Q: The target is the phytocyanin domain, a cupredoxin, from Helianthus annuus.

Target sequence: MKANNPSTKIMRLNLVVVTAIAMAYAQIPATLSFYIHLVGGKAWDVPSKPNHYETWAKGEKFTKDDILVFDFCTGMHTVAEVPKVAYDTCNTTAAKTIETLGPTTVTVSNVGMYFFICTKHCQSGQKVAIDVKPS

Starting minibinder: DLDLKNLKGIKNGNELVIEGKHEDLKIEIHVKNEPDYYKITLKVSKDGKLKAEDSLEVPKEDLKKGKEEKYFVIHQKKIKEMVEKVKKQ

In silico complex, binder last:
Amino acid sequence: MKANNPSTKIMRLNLVVVTAIAMAYAQIPATLSFYIHLVGGKAWDVPSKPNHYETWAKGEKFTKDDILVFDFCTGMHTVAEVPKVAYDTCNTTAAKTIETLGPTTVTVSNVGMYFFICTKHCQSGQKVAIDVKPS
Amino acid sequence: DLDLKNLKGIKNGNELVIEGKHEDLKIEIHVKNEPDYYKITLKVSKDGKLKAEDSLEVPKEDLKKGKEEKYFVIHQKKIKEMVEKVKKQ
Repeated sequence: MKANNPSTKIMRLNLVVVTAIAMAYAQIPATLSFYIHLVGGKAWDVPSKPNHYETWAKGEKFTKDDILVFDFCTGMHTVAEVPKVAYDTCNTTAAKTIETLGPTTVTVSNVGMYFFICTKHCQSGQKVAIDVKPS
Repeated sequence: DLDLKNLKGIKNGNELVIEGKHEDLKIEIHVKNEPDYYKITLKVSKDGKLKAEDSLEVPKEDLKKGKEEKYFVIHQKKIKEMVEKVKKQ
């Protein structure tokens, strides 16, 4: 039903992306338990409050192999994982990859700190630090 | 759009269950991995009691052809309608 037009990509994350994750994981033979985190609580966008993502992250508990979902319309935002220094300075040159297609998912497979920015709006507070604990 | 909270996935065998909460409702999405299709079962519970259930099948052939969008649209409509019906009860 949904057209390819980027402006029609809608924040229906909870139903479509969650179901897509479930179908992908249903093929895995192992028993597993994990949480799905909707980054920002609902959408990956330019926050109205400068500490929005920090506040959101403090209210979540992230464990190894959890899934982060960045819900955005393609063309509006990006997701880039960067080192802490680049996160602090909003420097995109150290990004391993820059995901431009929304929505995008990231599995946090390792314990430790992860730093994500939108390469377009990091200076406006669209960035998040994720502290992943052991299972 | 529904705001789901506390999204948790649990997989046993060929079935994965993702559950979340919307207000006082428990929403479950069950995905069973069958040879030629995924069976998606939607459940809405209130006060520990199942109030609505519906399902759809997504052929794996259609996923390989990139035709999955229509099933996600149907899925989205089903859960929204189920939640609205349960809220009216």

A: Every structure and binding outcome here comes from computation, with no measurement behind it.

Q: The first round is G to Q at binder position 9, a strand residue whose backbone hydrogen-bonds to that of target F34. What happens?

A: Predicted affinity is lower, and the starting design remains the baseline. The variant has no reliable placement on the target. Glycine may leave room for the two backbones to pair, which a glutamine side chain could obstruct.

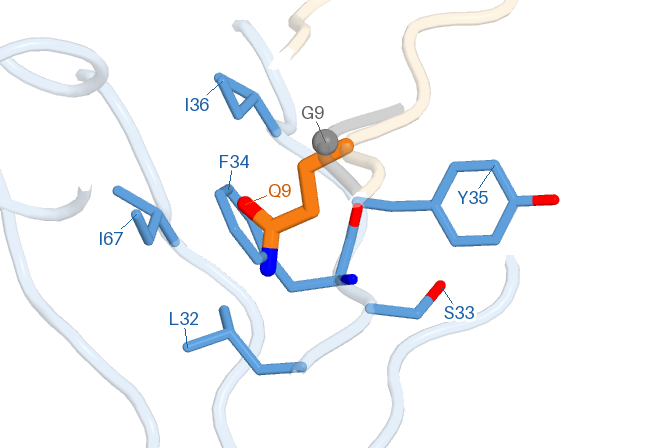
G to Q at position 9, overlaid on the earlier pose near target F34 and Y35, with the old side chain gray, the new one orange and the target's residues blue. Each close-up shows one of several predicted models, with close polar atoms joined by dashes; a bond that most other predictions lack is treated as absent in the text.

Q: Binder I18, in the second strand, rests against target V18, A22 and I36. How does I to E at position 18 fare?

A: It underperforms in silico and is dropped. The complex cannot be modelled with confidence, probably because a charge is costly to bury among those nonpolar side chains.

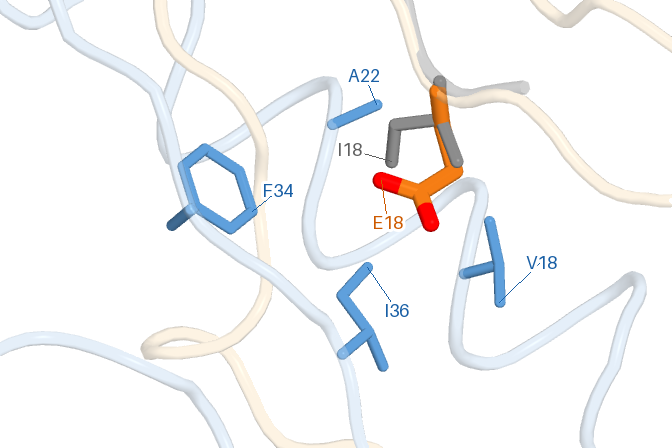
I to E at position 18, overlaid on the earlier pose beside target V18, A22, F34 and I36.

Q: What about D to E at position 1, where the binder's opening loop lies against target R12?

A: Predicted affinity is about the same, so the baseline stands. E1 forms a salt bridge with target K42 instead. An exposed ion pair at a chain end may be worth little more than the contact it displaces.

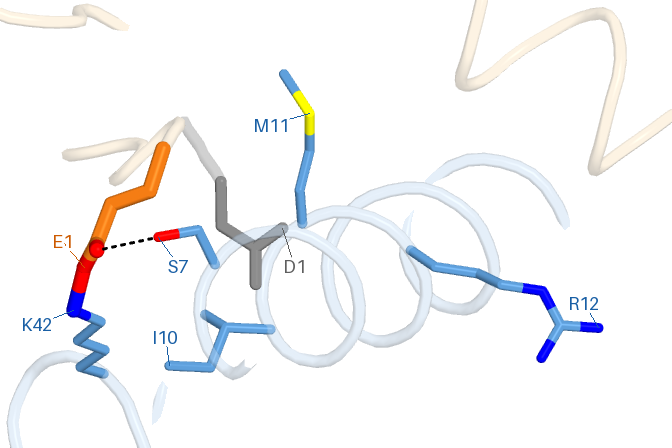
D to E at position 1, with target R12 and K42.

Q: Binder K11, in the first strand, contacts target Y25, A26, I28 and L32, hydrogen-bonds to the I28 backbone and pairs its own backbone with L32. What does K to I at position 11 do?

A: The predicted effect is neutral, and lysine stays. The pose shifts, with I11 against target Y25, I28 and F34 and still paired with L32. New nonpolar contacts, including binder L16 with target I21, may offset the lost hydrogen bond to I28.

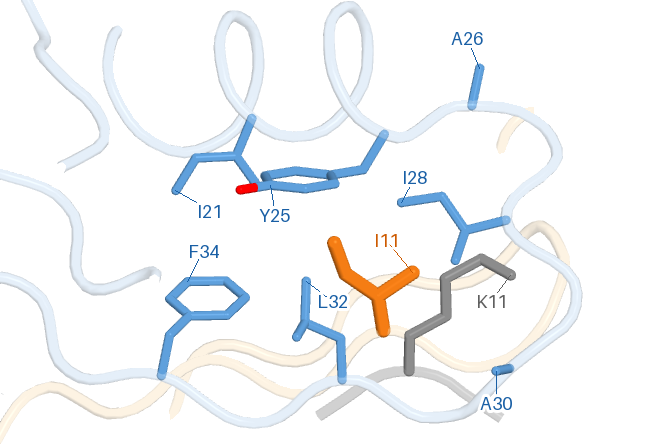
K to I at position 11, among target Y25, I28, L32 and F34.

Q: Next door to G9, binder K8 leans on target Y35. And with K to L at position 8?

A: The variant is expected to be a weaker binder and is set aside. No dependable pose emerges. Leucine's short, branched shape may suit this strand surface poorly, though the contacts do not settle the cause.

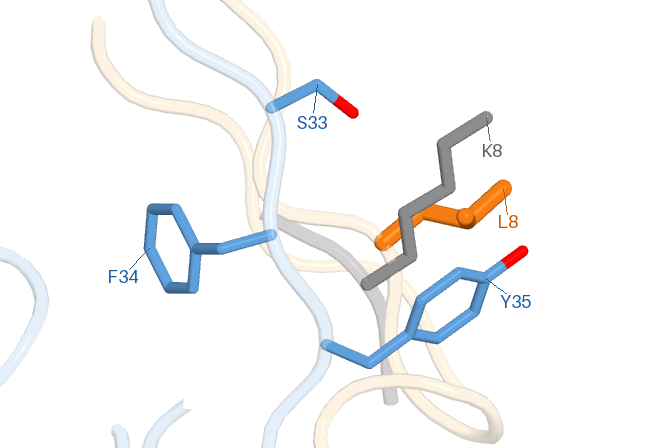
K to L at position 8, overlaid on the earlier pose by target S33, F34 and Y35.

Q: Now K to Y at position 8 comes with I to T at position 10. Binder K8 contacts target Y35, while binder I10 only grazes target L32 and S33. What is the result?

A: The pair outperforms in silico and becomes the baseline. Y8 spreads across target S33, F34 and Y35 and hydrogen-bonds to S33, while T10 remains marginal. A flat ring with a polar tip plausibly suits this strand, but neither replacement can be credited separately.

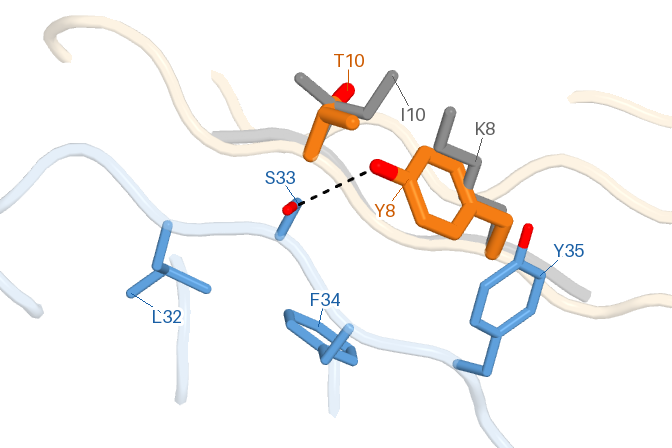
K to Y at position 8 and I to T at position 10, facing target L32 through Y35.

Q: This round combines D to M at position 1 with H to Y at position 75. Binder D1 now brushes target L13, and H75, in the second helix, contacts target L15 and T19, hydrogen-bonding to the latter. How does it go?

A: The combination is computed to be unfavorable, and neither is kept. Binder M1 just reaches target M11. Y75 retains the L15 contact and the hydrogen bond but no longer nestles against T19. The larger ring may fit less well, although either replacement could be responsible.

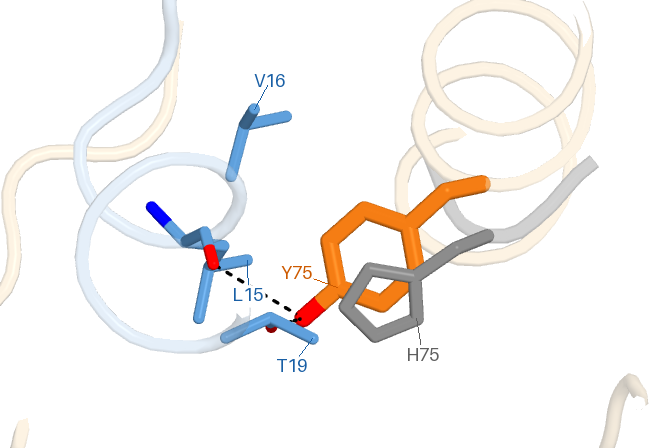
H to Y at position 75, beside target L15, V16 and T19.

Q: What follows from L to K at position 2 plus K to E at position 11? Binder L2 skims target L13, N14 and L15, while K11 contacts target A26 and L32 and hydrogen-bonds to the I28 and L32 backbones.

A: Predicted affinity is far lower, so both are discarded. The model finds no convincing arrangement. Glutamate cannot donate a side-chain hydrogen bond to a backbone carbonyl and lacks isoleucine's nonpolar surface, but the new charge at position 2 may also matter.

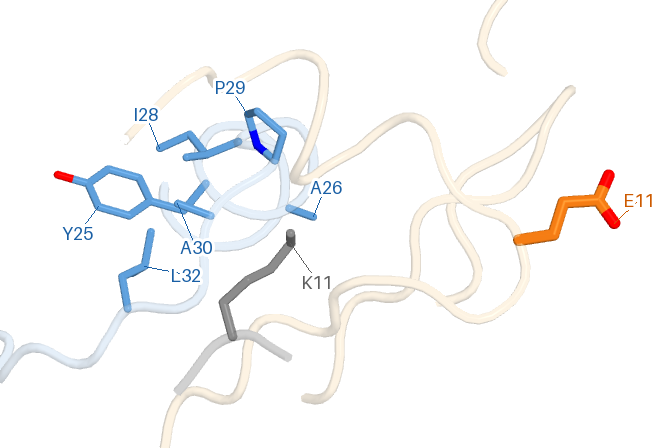
K to E at position 11, overlaid on the earlier pose near target A26, I28 and L32.

Q: Binder F72, in the second helix, sits against target M1, V16, T19, A20 and M23. What comes of F to D at position 72?

A: The predicted effect is positive, and this is the new baseline. The pose shifts, with D72 touching target L15 and hydrogen-bonding to its backbone. Binder L2 pairs with the backbone of target I10, and binder L4 meets target M11, though some contacts of binder L7 and K11 disappear. L15 begins a target helix, so aspartate may cap an exposed backbone NH there and favor the new arrangement.

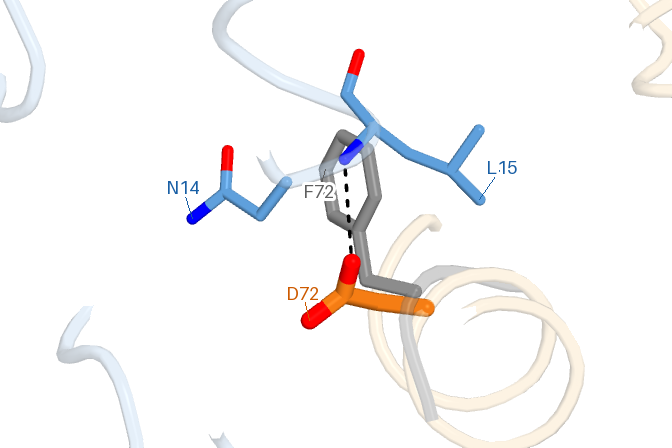
F to D at position 72 near target N14 and L15, with the old binder overlaid on the new pose.

Q: Binder K11 now lies along target Y25, hydrogen-bonds to the Y25 and I28 backbones and pairs with L32. How about K to F at position 11?

A: It is expected to be a weaker binder, so lysine remains. F11 keeps the Y25 contact and L32 pairing, but the side-chain hydrogen bonds vanish, as does the one from binder N12 to target T31. Isoleucine was tolerated in the earlier pose, so the ring's bulk or the changed setting probably contributes too.

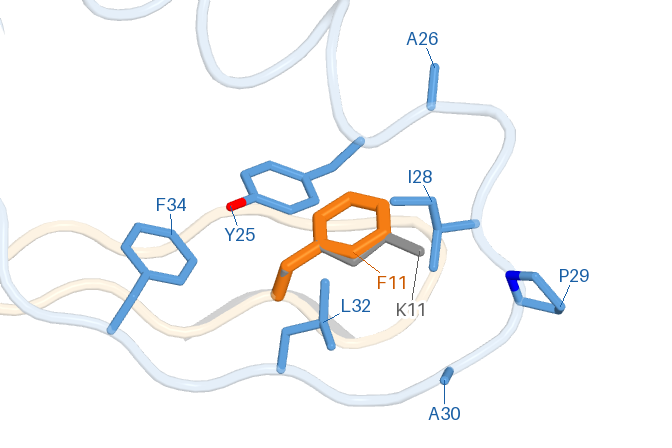
K to F at position 11, with target Y25, I28 and L32.

Q: Take L to K at position 7 with T to S at position 10. Binder L7, in the opening loop, contacts target L13, I36 and L38 and pairs its backbone with I36, whereas T10 only skirts target T31 through F34. What is predicted?

A: The pair is computed to be strongly unfavorable and is not retained. Its pose is uncertain. A charge in that hydrophobic cluster is the likelier cause, though serine's part is not isolated.

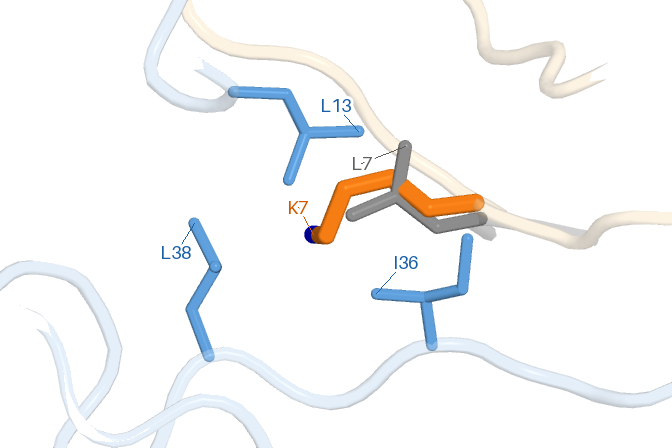
L to K at position 7, with target L13, I36 and L38.

Q: And D to S at position 1 with L to E at position 7? Binder D1 is in faint contact with target K9 and I10, and L7 sits in the same cluster.

A: This variant underperforms badly in silico, leaving the baseline as it is. Again there is no trustworthy pose. Charges of both signs at position 7 now accompany large losses, suggesting a need for a nonpolar residue, although each came with another replacement.

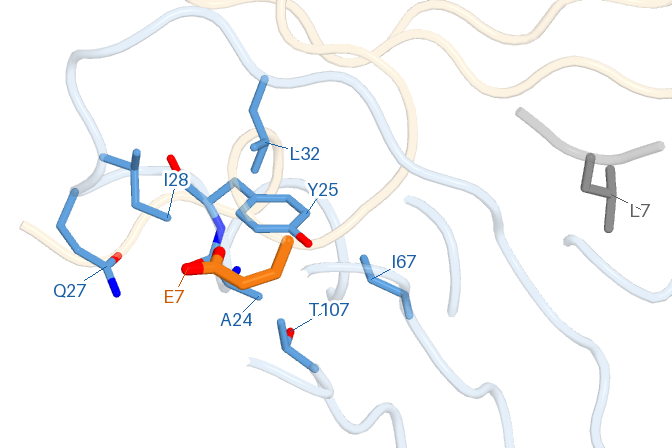
L to E at position 7, overlaid on the earlier pose, with target Y25, I28 and L32 among the residues drawn.

Q: What does D to M at position 1 do alone, starting from that faint contact with target K9 and I10?

A: Predicted affinity is higher, and the baseline takes it on. Binder M1 settles against target I10 and M11, while binder E68 leaves target V16. Methionine probably covers nonpolar surface that aspartate cannot use. Its earlier showing involved both a second replacement and a different pose, so the two results need not conflict.

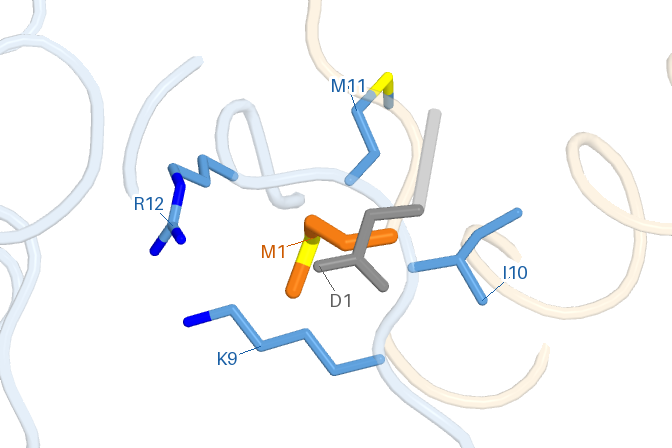
D to M at position 1, alongside target K9, I10, M11 and R12.

Q: Binder K80, in the second helix, also touches target I10. What is the effect of K to E at position 80?

A: The predicted effect is strongly negative, and lysine is kept. E80 makes no lasting contact with the target. Binder M1 and L2 lose their links to target I10, and L4 leaves target M11. Lysine's long hydrocarbon stem may help hold this target segment against the binder's opening loop.

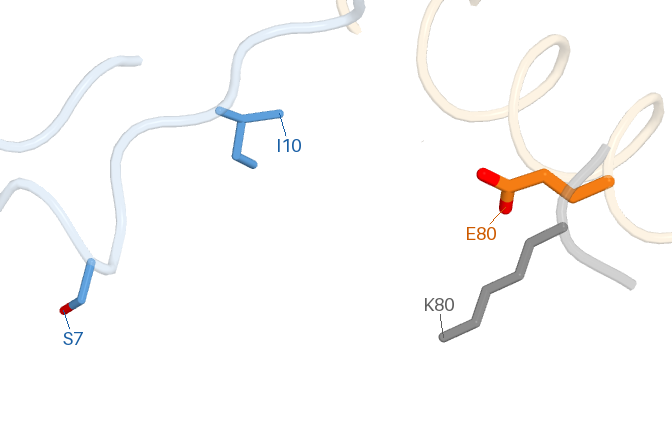
K to E at position 80, near target S7 and I10.

Q: Binder D72 touches target L15 and hydrogen-bonds to its backbone. How does D to T at position 72 compare?

A: It is expected to be a much weaker binder and is not adopted. T72 only brushes target L15 and V16, without the hydrogen bond. Binder M1 and L2 lose their hold on target I10, despite new contacts elsewhere. Together with the phenylalanine result, this suggests that the carboxylate's backbone bond helps organize the interface.

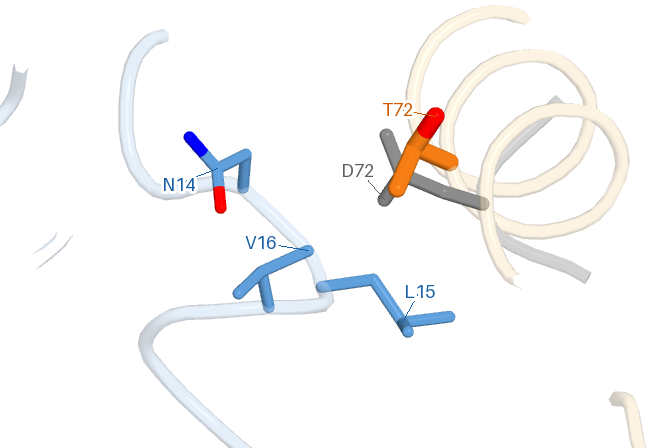
D to T at position 72, by target N14, L15 and V16.

Q: Back at binder K80 and its contact with target I10, what about K to V at position 80?

A: Predicted affinity is much lower, so the baseline holds. V80 still touches target I10, but binder M1 loses target M11, and binder I29 and H75 lose target L13. Contact with I10 alone seems insufficient. Lysine's reach, charge or greater helix preference could explain its edge over valine.

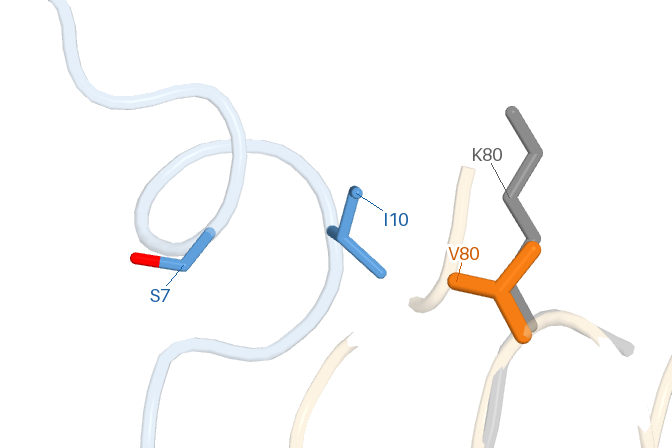
K to V at position 80, with target S7 and I10.

Q: In the same helix, binder Q76 contacts target T8 and K9 and hydrogen-bonds to the backbone of target I10 and M11. What happens with Q to N at position 76?

A: It is computed to be highly unfavorable, and glutamine stays. N76 merely grazes target R12, and binder H75 loses its bond to the target L13 backbone. The amide is the same, but with one methylene fewer it probably cannot reach its partners.

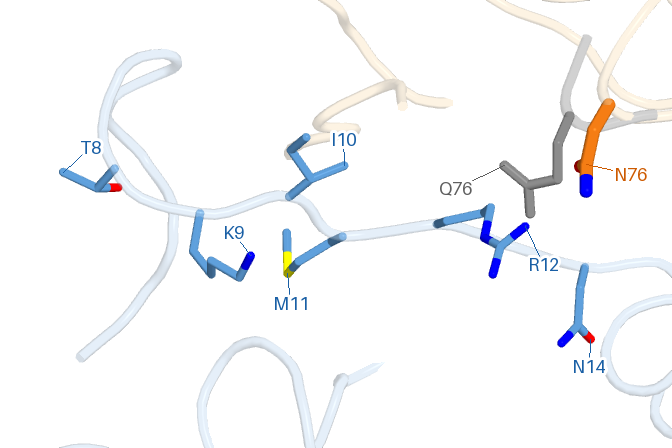
Q to N at position 76, along target T8 through R12.

Q: Consider L to I at position 7 with K to E at position 21. Binder L7 contacts target L13, I36 and L38, while K21, in the second strand, has no persistent target partner. How do they do?

A: Together they outperform in silico and form the new baseline. I7 keeps the same neighbors and the backbone pairing with I36, and E21 stays off the interface. Binder L4 gains target L13, V31 gains target A22, and E68 regains target V16. A subtly better fit is plausible, but the contacts do not show which replacement is responsible.

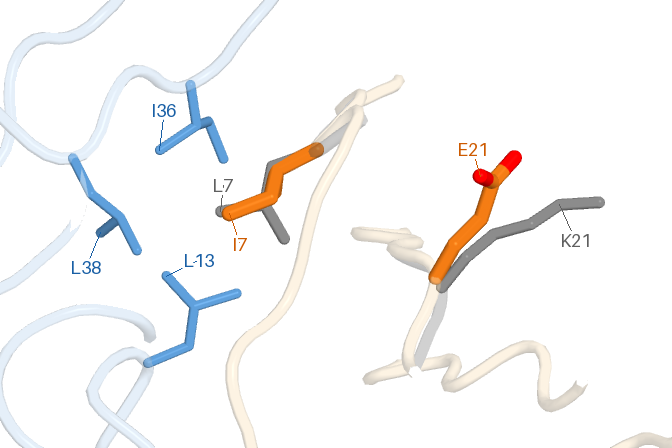
L to I at position 7 and K to E at position 21, with target L13, I36 and L38.

Q: Binder V31, in the third strand, lies against target V18 and A22. What does V to Q at position 31 bring?

A: The predicted effect is sharply negative, so valine remains. Q31 touches only V18, and binder I29, Y38 and V58 lose target L13, A22 and L15, respectively. A longer, polar side chain likely disturbs the close fit around the target helix.

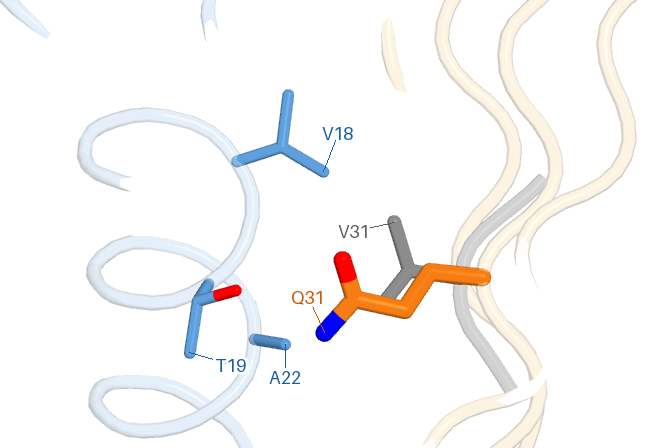
V to Q at position 31, facing target V18, T19 and A22.

Q: Which design is best overall?

A: The baseline carrying M1, I7, Y8, T10, E21 and D72. It is expected to be a far stronger binder than the start, and its interface is modelled with confidence.

Final sequence: MLDLKNIYGTKNGNELVIEGEHEDLKIEIHVKNEPDYYKITLKVSKDGKLKAEDSLEVPKEDLKKGKEEKYDVIHQKKIKEMVEKVKKQ

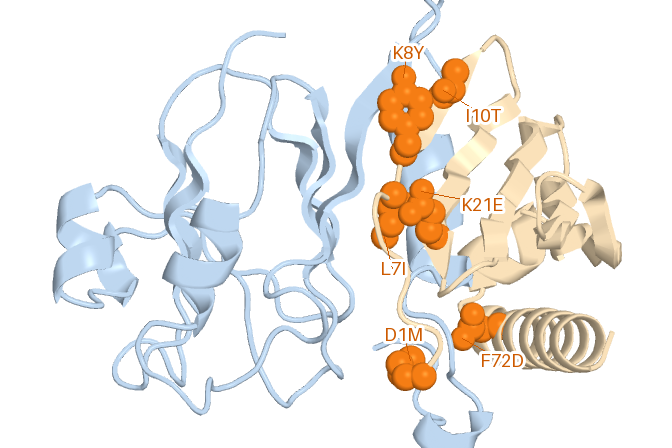
The whole final complex, with the target pale blue, the binder pale orange and the side chains that differ from the start as orange spheres.

Q: What does this target want from a binder?

A: The predictions favor backbone pairing along target L32 to I36, with glycine at binder position 9. Tyrosine at 8 fits alongside, though it arrived with threonine at 10, and lysine at 11 bonds to the target's backbone nearby.

They favor nonpolar side chains at binder positions 7, 18 and 31, covering target L13, V18, A22, I36 and L38, and methionine at 1 against target I10 and M11. The binder's second helix holds the target's T8 to L15 stretch, with aspartate at 72 and glutamine at 76 bonding to its backbone, supported by histidine at 75 and lysine at 80.

They disfavor charged or polar residues in the hydrophobic patches, glutamine at 9, leucine at 8, phenylalanine at 11, and shorter side chains at 76 or 80. At 72, the modelled preference is for a well-placed hydrogen bond over a large nonpolar contact.